Reshaping a minibinder against ribosomal protein uL22

The target is bacterial large ribosomal subunit protein uL22: METVSKAIIKYVRISPRKARLVADMVRGMEVFTAVQILRNTNKKGARIVEKAILSAAANARNKESNLDVDNLIISKIFVDVGPTKVWKRFRAGTMGRVFRFRRHHAHLSVFLSKT

The starting design is a helical minibinder of 70 residues: DEEDKKNKKFKKSIKRVEKYLLKYLDAKELEKLIKVFEKIKKRKSYNKKRRKTLKKAIEKFREKVKKLKQ

Predicted starting complex, target first:
């Protein structure tokens, strides 16, 4: 498979677990089919993944103007937890430090490939 | 066989979507997705195996809708 384009949507306010459920279901799917399903699924995760797929398809069109983007395959799609959370985890040499863990963003990456 | 591998991957993808939609959508939402799957099934680039896979998913959606309306 030859990767044509990618899109990354950073700082999405959705739990990574919910986003991964949607990402996992469309992995390996054609753009047309995935967009049709996601567009008609009234869930926040579906809208976010749809947006990422459409962005990657637009990027593919910009690279190859006559490309039929609807037949591209979602070859790679994954969700990361962004490093923007603040961690206070220092115990060496300091008394009274409080361990804090905050997680508030997901980063979604989509790659489109020719079959 | 490459074509068989592609059809198996398609079937696996549709089953993942089916599982998600059956778990998280209500009857009205599933009725909308039945119409969407009928449209996808008519795609000219799809062979008989892919159309059969989509037909089975539609049947499961119809069964779930019927149960939810009881």
């Amino acid at each position: 498979m030859e990767t044509v384009s990618k899109a990354i949507i950073k700082y999405v306010r959705i739990s990574p677990r919910k986003a991964r459920l949607v990402a996992d279901m469309v992995r390996g799917m054609e753009v047309f089919t995935a967009v049709q399903i996601l567009r008609n699924t009234n869930k926040k995760g579906a809208r976010i993944v749809e947006k990422a797929i459409l962005s990657a398809a637009a990027n593919a069109r910009n690279k190859e103007s006559n490309l039929d983007v609807d037949n591209l395959i979602i070859s790679k799609i994954f969700v990361d937890v962004g490093p923007t959370k603040v961690w206070k985890r220092f115990r060496a040499g300091t008394m009274g430090r409080v361990f804090r863990f905050r997680r508030h963003h997901a980063h979604l990456s989509v790659f489109l490939s020719k079959t | 066989d490459e074509e068989d591998k592609k059809n198996k991957k398609f079937k696996k993808s549709i089953k993942r979507v089916e599982k998600y939609l059956l778990k998280y959508l209500d009857a009205k939402e599933l009725e909308k997705l039945i119409k969407v799957f009928e449209k996808i099934k008519k795609r000219k680039s799809y062979n008989k195996k892919r159309r059969k896979t989509l037909k089975k998913a539609i049947e499961k959606f119809r069964e779930k809708v019927k149960k939810l309306k009881q």

The site is a mostly helical patch on the target, where the greasy side chains of Leu21, Met25, Met29, Phe32 and Ile37 sit among polar ones, including Glu30, Thr33, Gln36, Asn40 and Asn71. The binder lays its first two helices across it, with further contacts from the following loop and third helix. Every structure and effect described here is computed, not measured. Each round applies a few swaps to the binder, starting from the running best.

1. Isoleucine 40 goes to leucine and tyrosine 46 to isoleucine, and predicted binding is much weaker. Leu40 reaches the target's Phe32 but leaves its Ile37. Ile46 has no hydroxyl to replace the tyrosine's hydrogen bonds to the target's Glu30 and Thr33, and it loses the packing too. The binder's Arg43 also sheds its hydrogen bonds, so the damage seems to spread along the loop.

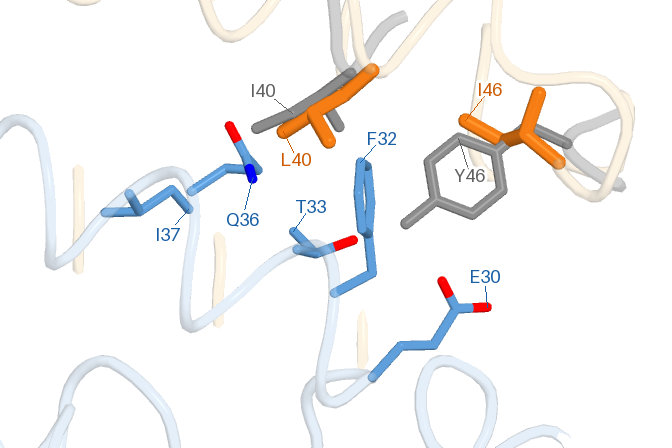
Isoleucine 40 to leucine and tyrosine 46 to isoleucine near the target's Glu30, Thr33 and Ile37, with old side chains gray, new ones orange and target residues blue. These views use one predicted model apiece and draw its polar contacts as dashes; some don't hold up in repeat predictions, and the text doesn't count them.

2. Lysine 6 and arginine 43 both become asparagine, and the variant badly underperforms in silico. Lys6 only grazed the target. Arg43 made a salt bridge to the target's Glu30, lay against Phe32, and hydrogen-bonded to Asn71 and the Asp70 backbone. Short, neutral asparagine keeps none of this, making position 43 the likelier cause.

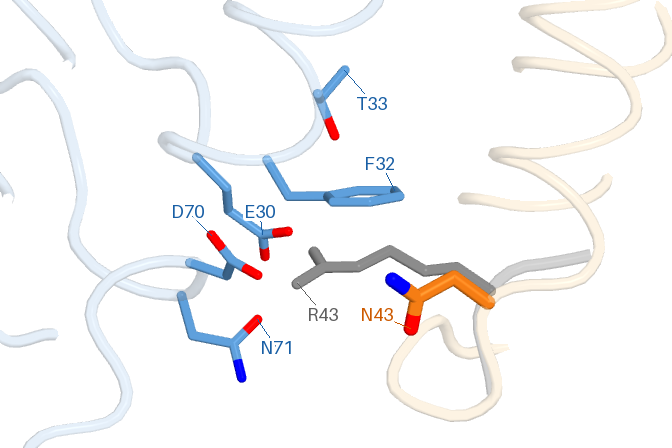
Arginine 43 to asparagine, with the target's Glu30, Phe32, Asp70 and Asn71.

3. With tyrosine 20 to histidine and arginine 50 to methionine, predicted affinity is far lower. The smaller ring still meets the target's Met25 but no longer its Leu21, and uncharged methionine gives up a salt bridge to the target's Glu30. Either loss could be responsible.

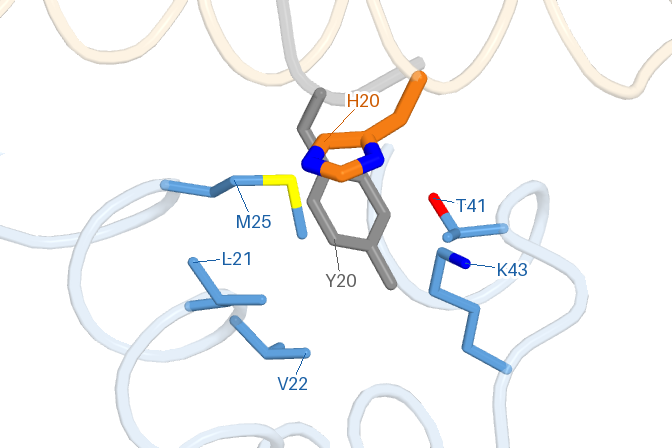
Tyrosine 20 to histidine beside the target's Leu21, Val22 and Met25.

4. This round takes valine 36 to isoleucine and phenylalanine 37 to tyrosine. Predicted binding is far weaker, and the binder has no reliable placement. Val36 had rested against the target's Gln36 and Asn40, and Phe37 against its Ile37. An extra carbon might crowd the first spot, or a hydroxyl might suit the second poorly, but there are no trustworthy new contacts to check.

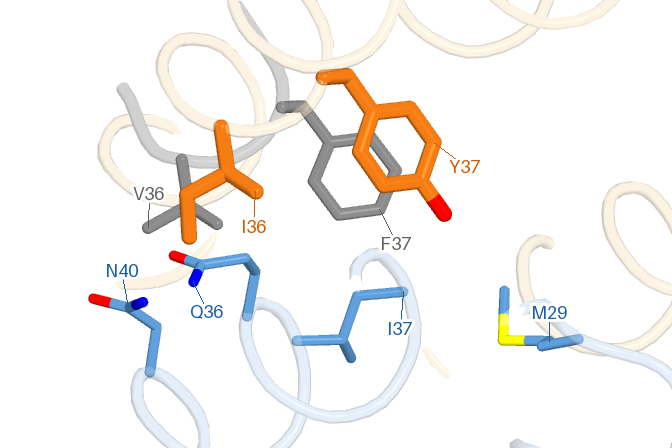
Valine 36 to isoleucine and phenylalanine 37 to tyrosine, facing the target's Gln36, Ile37 and Asn40.

5. Tyrosine 24 and leucine 25 each change to phenylalanine, and predicted affinity drops sharply. Phe25 settles against the target's Thr41 and Lys43, which leucine only brushed, while Phe24 leaves the target's Leu21. Farther off, the binder's Ile40 and Arg43 lose contacts, suggesting that the new packing shifts the wider fit.

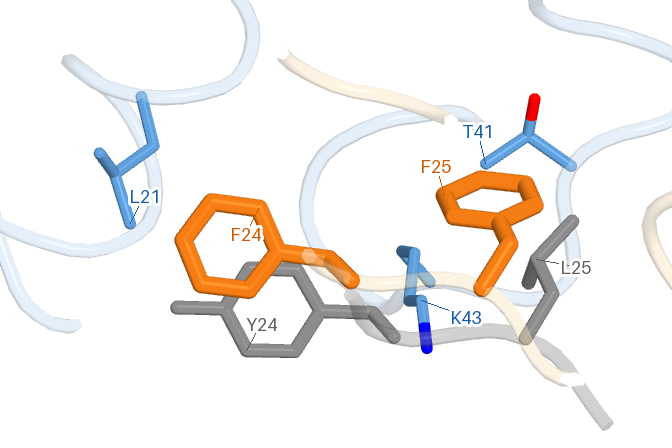
Tyrosine 24 and leucine 25 to phenylalanine, near the target's Leu21, Thr41 and Lys43.

6. Swapping valine 36 to tryptophan and arginine 43 to lysine gives much weaker predicted binding, with no dependable pose. Lysine preserves the positive charge that faced the target's Glu30. Tryptophan puts a double ring where little valine met the target's Gln36 and Asn40, so crowding is a plausible, though unisolated, cause.

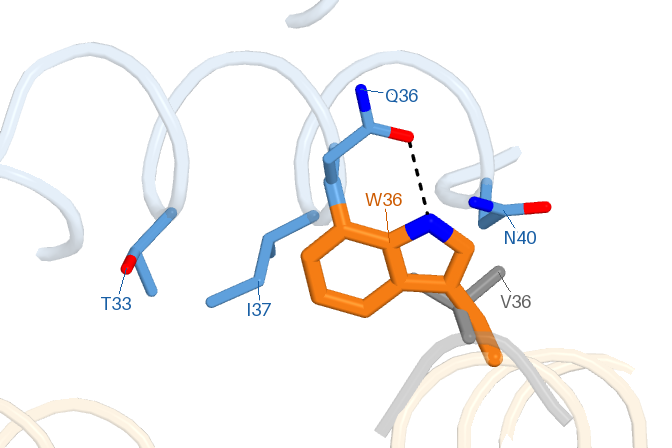
Valine 36 to tryptophan by the target's Thr33, Gln36, Ile37 and Asn40.

7. Next come lysine 19 to alanine and arginine 43 to leucine, a pair that underperforms heavily in silico. Position 19 has no lasting contact in either form. Leu43 still lies on the target's Phe32 but can form neither the Glu30 salt bridge nor the side-chain hydrogen bonds. A greasy contact alone appears insufficient here.

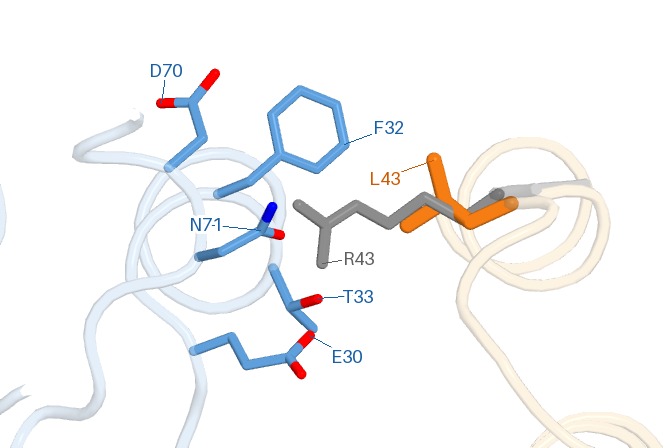
Arginine 43 to leucine among the target's Glu30, Phe32, Asp70 and Asn71.

8. Serine 13 and valine 17 both go to alanine. Predicted binding is stronger, and this becomes the running best. Ala13 trades a hydrogen bond to the target's Arg27 backbone for packing on its Met29. Ala17 keeps the target's Met25 while releasing Met29 and Ile37, and the binder's Leu21 now reaches Met25 too. Small, helix-friendly side chains may let the first helix nestle against these methionines, though the two swaps cannot be credited separately.

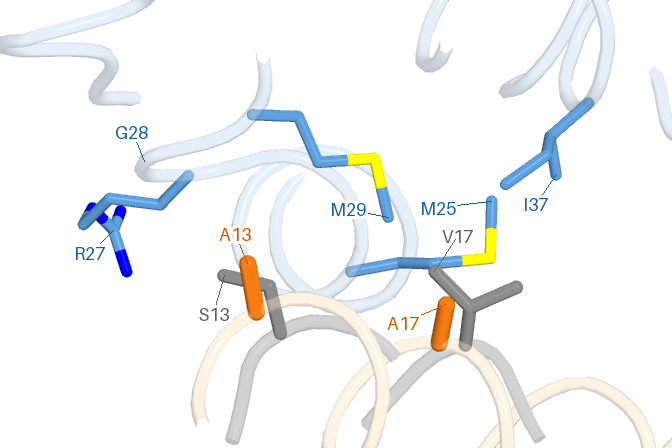
Serine 13 and valine 17 to alanine, opposite the target's Met25, Arg27, Met29 and Ile37.

9. Lysine 32 to arginine and valine 36 to alanine leave predicted affinity about the same, so the running best stands. Arg32 only skims the target's Asn40. Ala36 keeps Asn40 but loses the target's Gln36, which the binder's Lys39 picks up. Position 36 seems to accept shrinking more readily than growth.

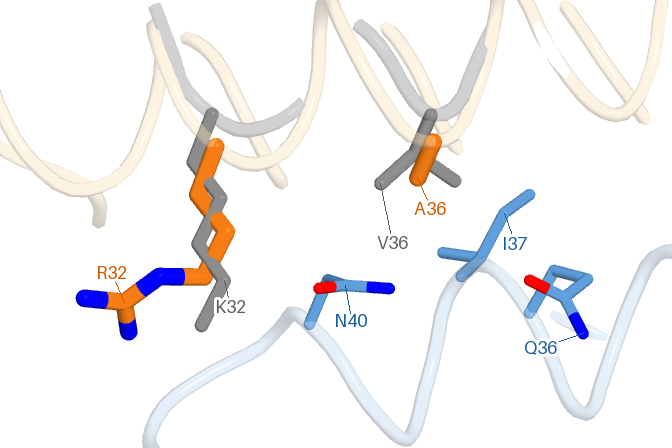
Lysine 32 to arginine and valine 36 to alanine, near the target's Gln36 and Asn40.

10. When arginine 43 goes to leucine and serine 45 to isoleucine, predicted binding is much weaker. Neither new side chain holds on to the target. The Arg43 contacts with the target's Glu30, Phe32 and Asn71 vanish, and the binder's Tyr46 loses its hydrogen bond to the target's Thr33. As in round 7, leucine seems a poor match for this largely polar corner.

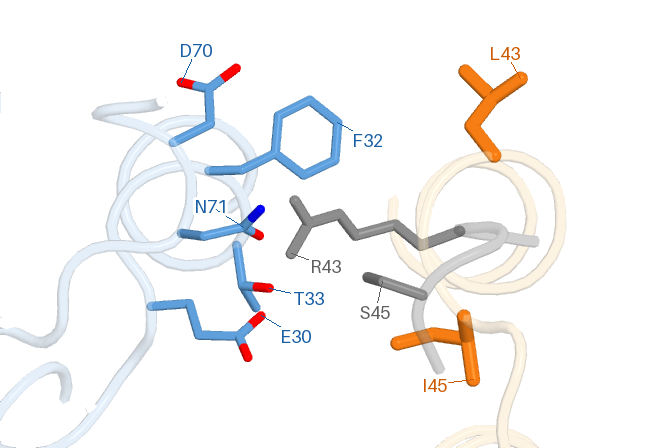
Arginine 43 to leucine and serine 45 to isoleucine, with the target's Glu30, Phe32 and Asn71.

11. The swaps are arginine 16 to tyrosine, valine 36 to tryptophan and arginine 43 to asparagine. Predicted affinity is far lower, and the pose is uncertain. Arg16 had hydrogen-bonded to the target's backbone at Asp24 and Arg27. The other two swaps have already appeared in much weaker variants, so little can be learned about tyrosine at 16.

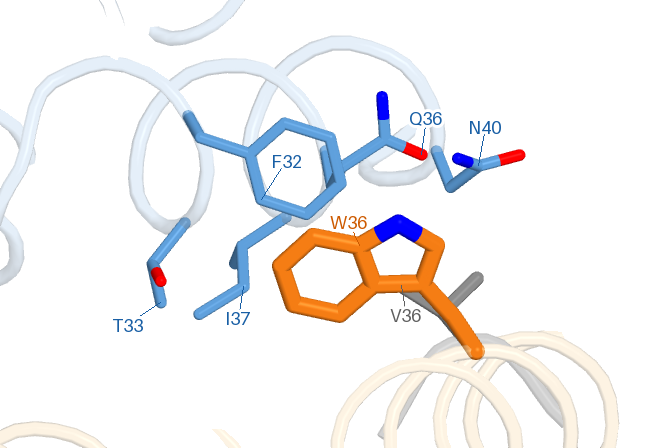
Valine 36 to tryptophan, laid onto the earlier design's pose, near the target's Gln36, Ile37 and Asn40.

12. Leucine 21 to threonine, lysine 32 to serine and arginine 43 to histidine together underperform by a wide margin in silico. Thr21 hardly reaches the target's Met25 and loses its Ile37, while Ser32 all but leaves its Asn40. Mostly neutral histidine keeps the target's Phe32 without the Glu30 salt bridge or Asn71 hydrogen bond. Each side chain is shorter, and the cost may be shared.

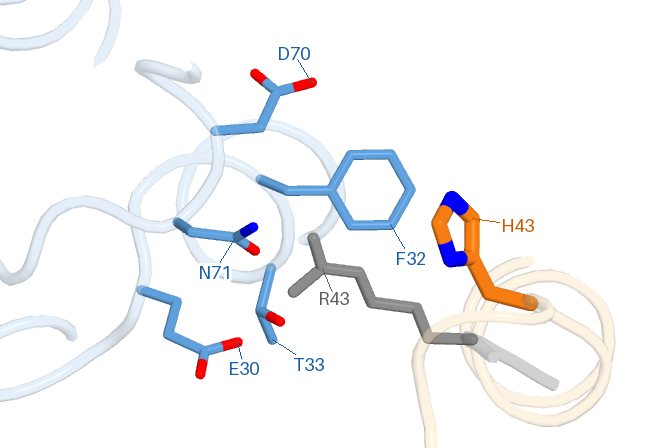
Arginine 43 to histidine beside the target's Glu30, Phe32 and Asn71.

13. Here tyrosine 20 goes to methionine, lysine 32 to tyrosine and phenylalanine 37 to methionine, and predicted binding weakens greatly. Met20 retains the target's Leu21 and Met25, exchanging Val22 for Asp24. Tyr32 lets go of the target's Asn40, and both Met37 and the binder's Ile40 come away from its Ile37. The loosened second helix may be the larger problem.

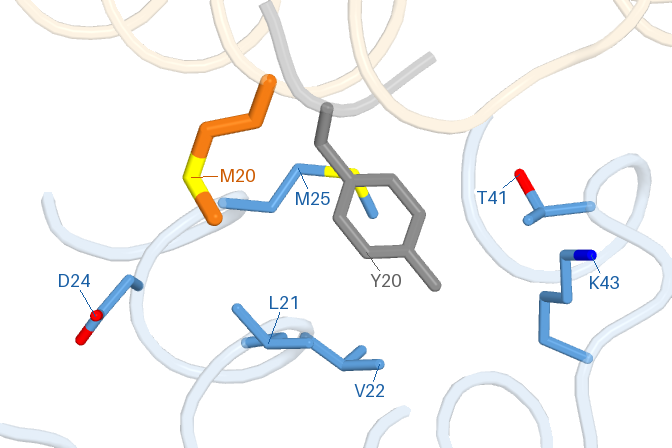
Tyrosine 20 to methionine over the target's Leu21, Val22, Asp24 and Met25.

14. With leucine 25 to isoleucine, valine 36 to phenylalanine and tyrosine 46 to aspartate, predicted affinity is much lower and no convincing pose emerges. Phenylalanine again enlarges position 36 opposite the target's Gln36 and Asn40. Aspartate brings negative charge to where tyrosine bonded with the target's acidic Glu30. Crowding and repulsion are both reasonable guesses.

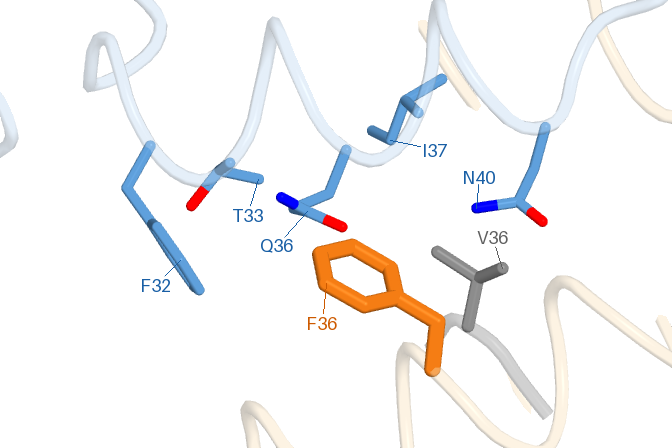
Valine 36 to phenylalanine against the target's Thr33, Gln36, Ile37 and Asn40.

15. Lysine 9 goes to arginine, leucine 33 to methionine and serine 45 to arginine. The variant outperforms the running best in silico and replaces it. Arg9 lies against the target's Met1, and Arg45 both packs against and hydrogen-bonds to its Asn71, partners that the old side chains only grazed. Met33 keeps leucine's contacts with the target's Ile37 and Asn40. Longer reach at the edges could explain the gain, but no swap is tested alone.

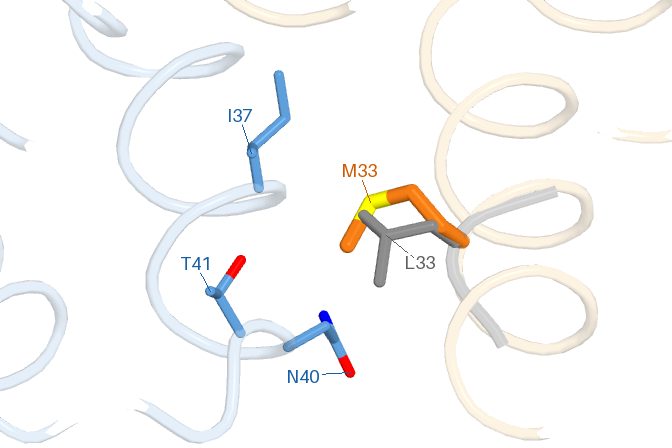
Leucine 33 to methionine near the target's Ile37, Asn40 and Thr41.

16. Changing lysine 6 and lysine 32 to arginine leaves predicted binding essentially level, and neither swap is kept. Arg6 brushes the target's Thr115 just as lysine did. Arg32 turns packing on the target's Asn40 into a hydrogen bond, with no evident net benefit. As in round 9, either long, positive side chain seems to serve.

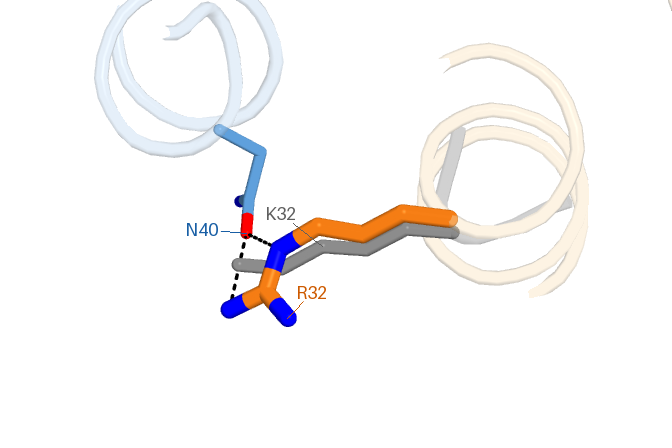
Lysine 32 to arginine beside the target's Asn40.

17. Arginine 16 to glutamine and arginine 50 to lysine perform about the same in silico, so the running best stays. Glutamine's amide keeps the hydrogen bond to the target's Arg27 backbone and adds one to the Asp24 backbone. Lys50 loses the salt bridge and only just reaches the target's Glu30. That bridge may be dispensable, or the new bond may offset it.

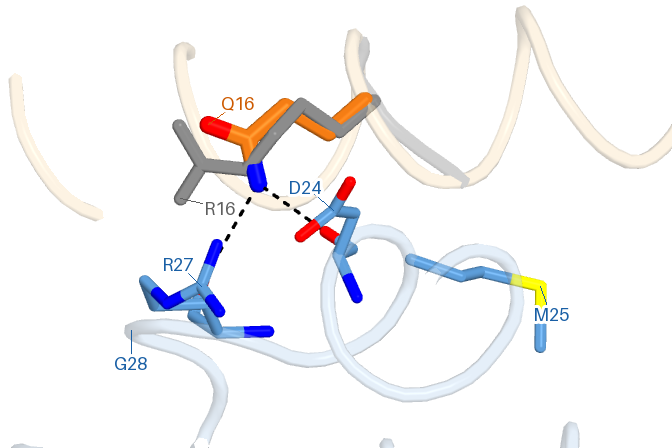
Arginine 16 to glutamine, with the target's Asp24, Met25, Arg27 and Gly28.

18. This round combines arginine 16 to alanine, leucine 21 to phenylalanine and arginine 50 to lysine, and predicted affinity falls steeply. Lys50 was tolerated in round 17, so suspicion falls on the others. Alanine's side chain cannot hydrogen-bond to the target's backbone. Phe21 keeps the target's Met25 and Ile37, but the binder's Met33 loses that Ile37, perhaps displaced by the ring.

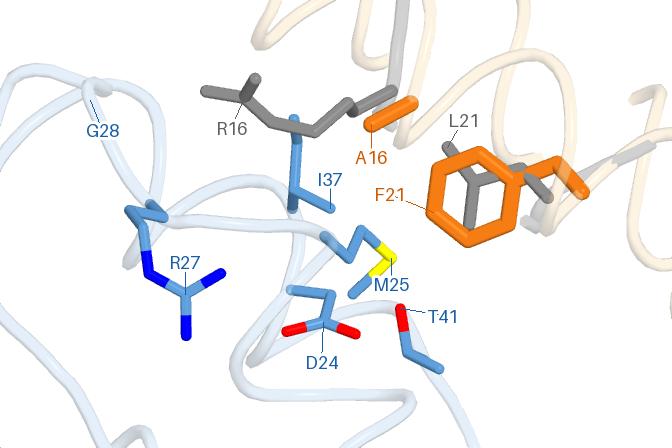
Arginine 16 to alanine and leucine 21 to phenylalanine, near the target's Met25, Arg27 and Ile37.

19. Arginine 43 goes to lysine, arginine 45 to alanine and tyrosine 46 to phenylalanine. Predicted binding is little changed, and the swaps are not kept. Lys43 retains only the target's Phe32, Ala45 leaves its Asn71, and Phe46 just skims its Glu30 and Thr33. The contacts do not explain why these losses cost so little. Keeping a positive charge at 43 and a ring at 46 may matter more than any particular bond.

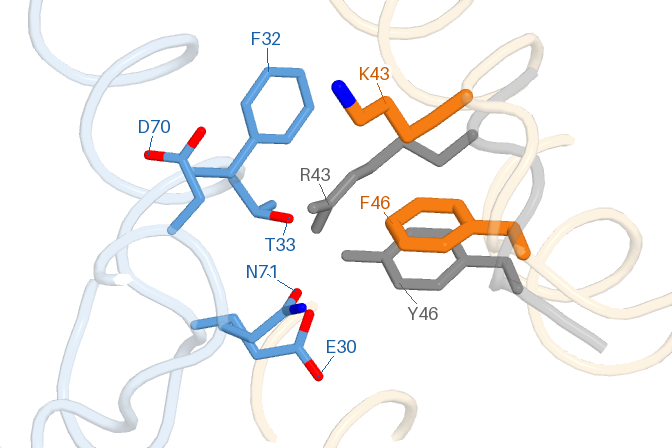
Arginine 43 to lysine and tyrosine 46 to phenylalanine, by the target's Glu30, Phe32, Thr33 and Asn71.

The best design overall comes from round 15, carrying Ala13 and Ala17 from round 8 along with Arg9, Met33 and Arg45. It outperforms the start in silico, and its interface is predicted with confidence.

Its sequence is: DEEDKKNKRFKKAIKRAEKYLLKYLDAKELEKMIKVFEKIKKRKRYNKKRRKTLKKAIEKFREKVKKLKQ

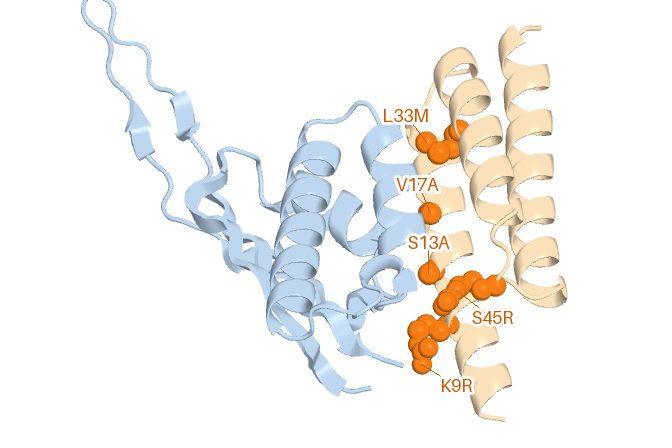
The final complex, with the target pale blue, the binder pale orange and side chains that differ from the start as orange spheres.

So what does uL22 want? Because swaps always came in groups, the preference at any one position is an inference. Over the target's Leu21, Met25, Met29 and Ile37, the predictions favor a snug, greasy binder surface: alanines at 13 and 17, surrounded by Tyr20, Leu21, Met33, Phe37 and Ile40. Binder position 36 is best kept to valine or alanine, since every variant with something larger there lacked a reliable pose.

Around that core, the predictions favor a hydrogen-bond donor such as arginine or glutamine at binder position 16, facing the target's backbone, and lysine or arginine at 32, facing its Asn40. Near the target's Glu30 and Phe32, they favor positive side chains at binder positions 43 and 50 and an aromatic ring at 46. Arginines at 9 and 45 reach the target's edges, although the one at 45 appears optional. The changes to avoid are bulk at 36, a neutral residue at 43, loss of the ring at 46, and swaps that pull the second helix off the target's Ile37.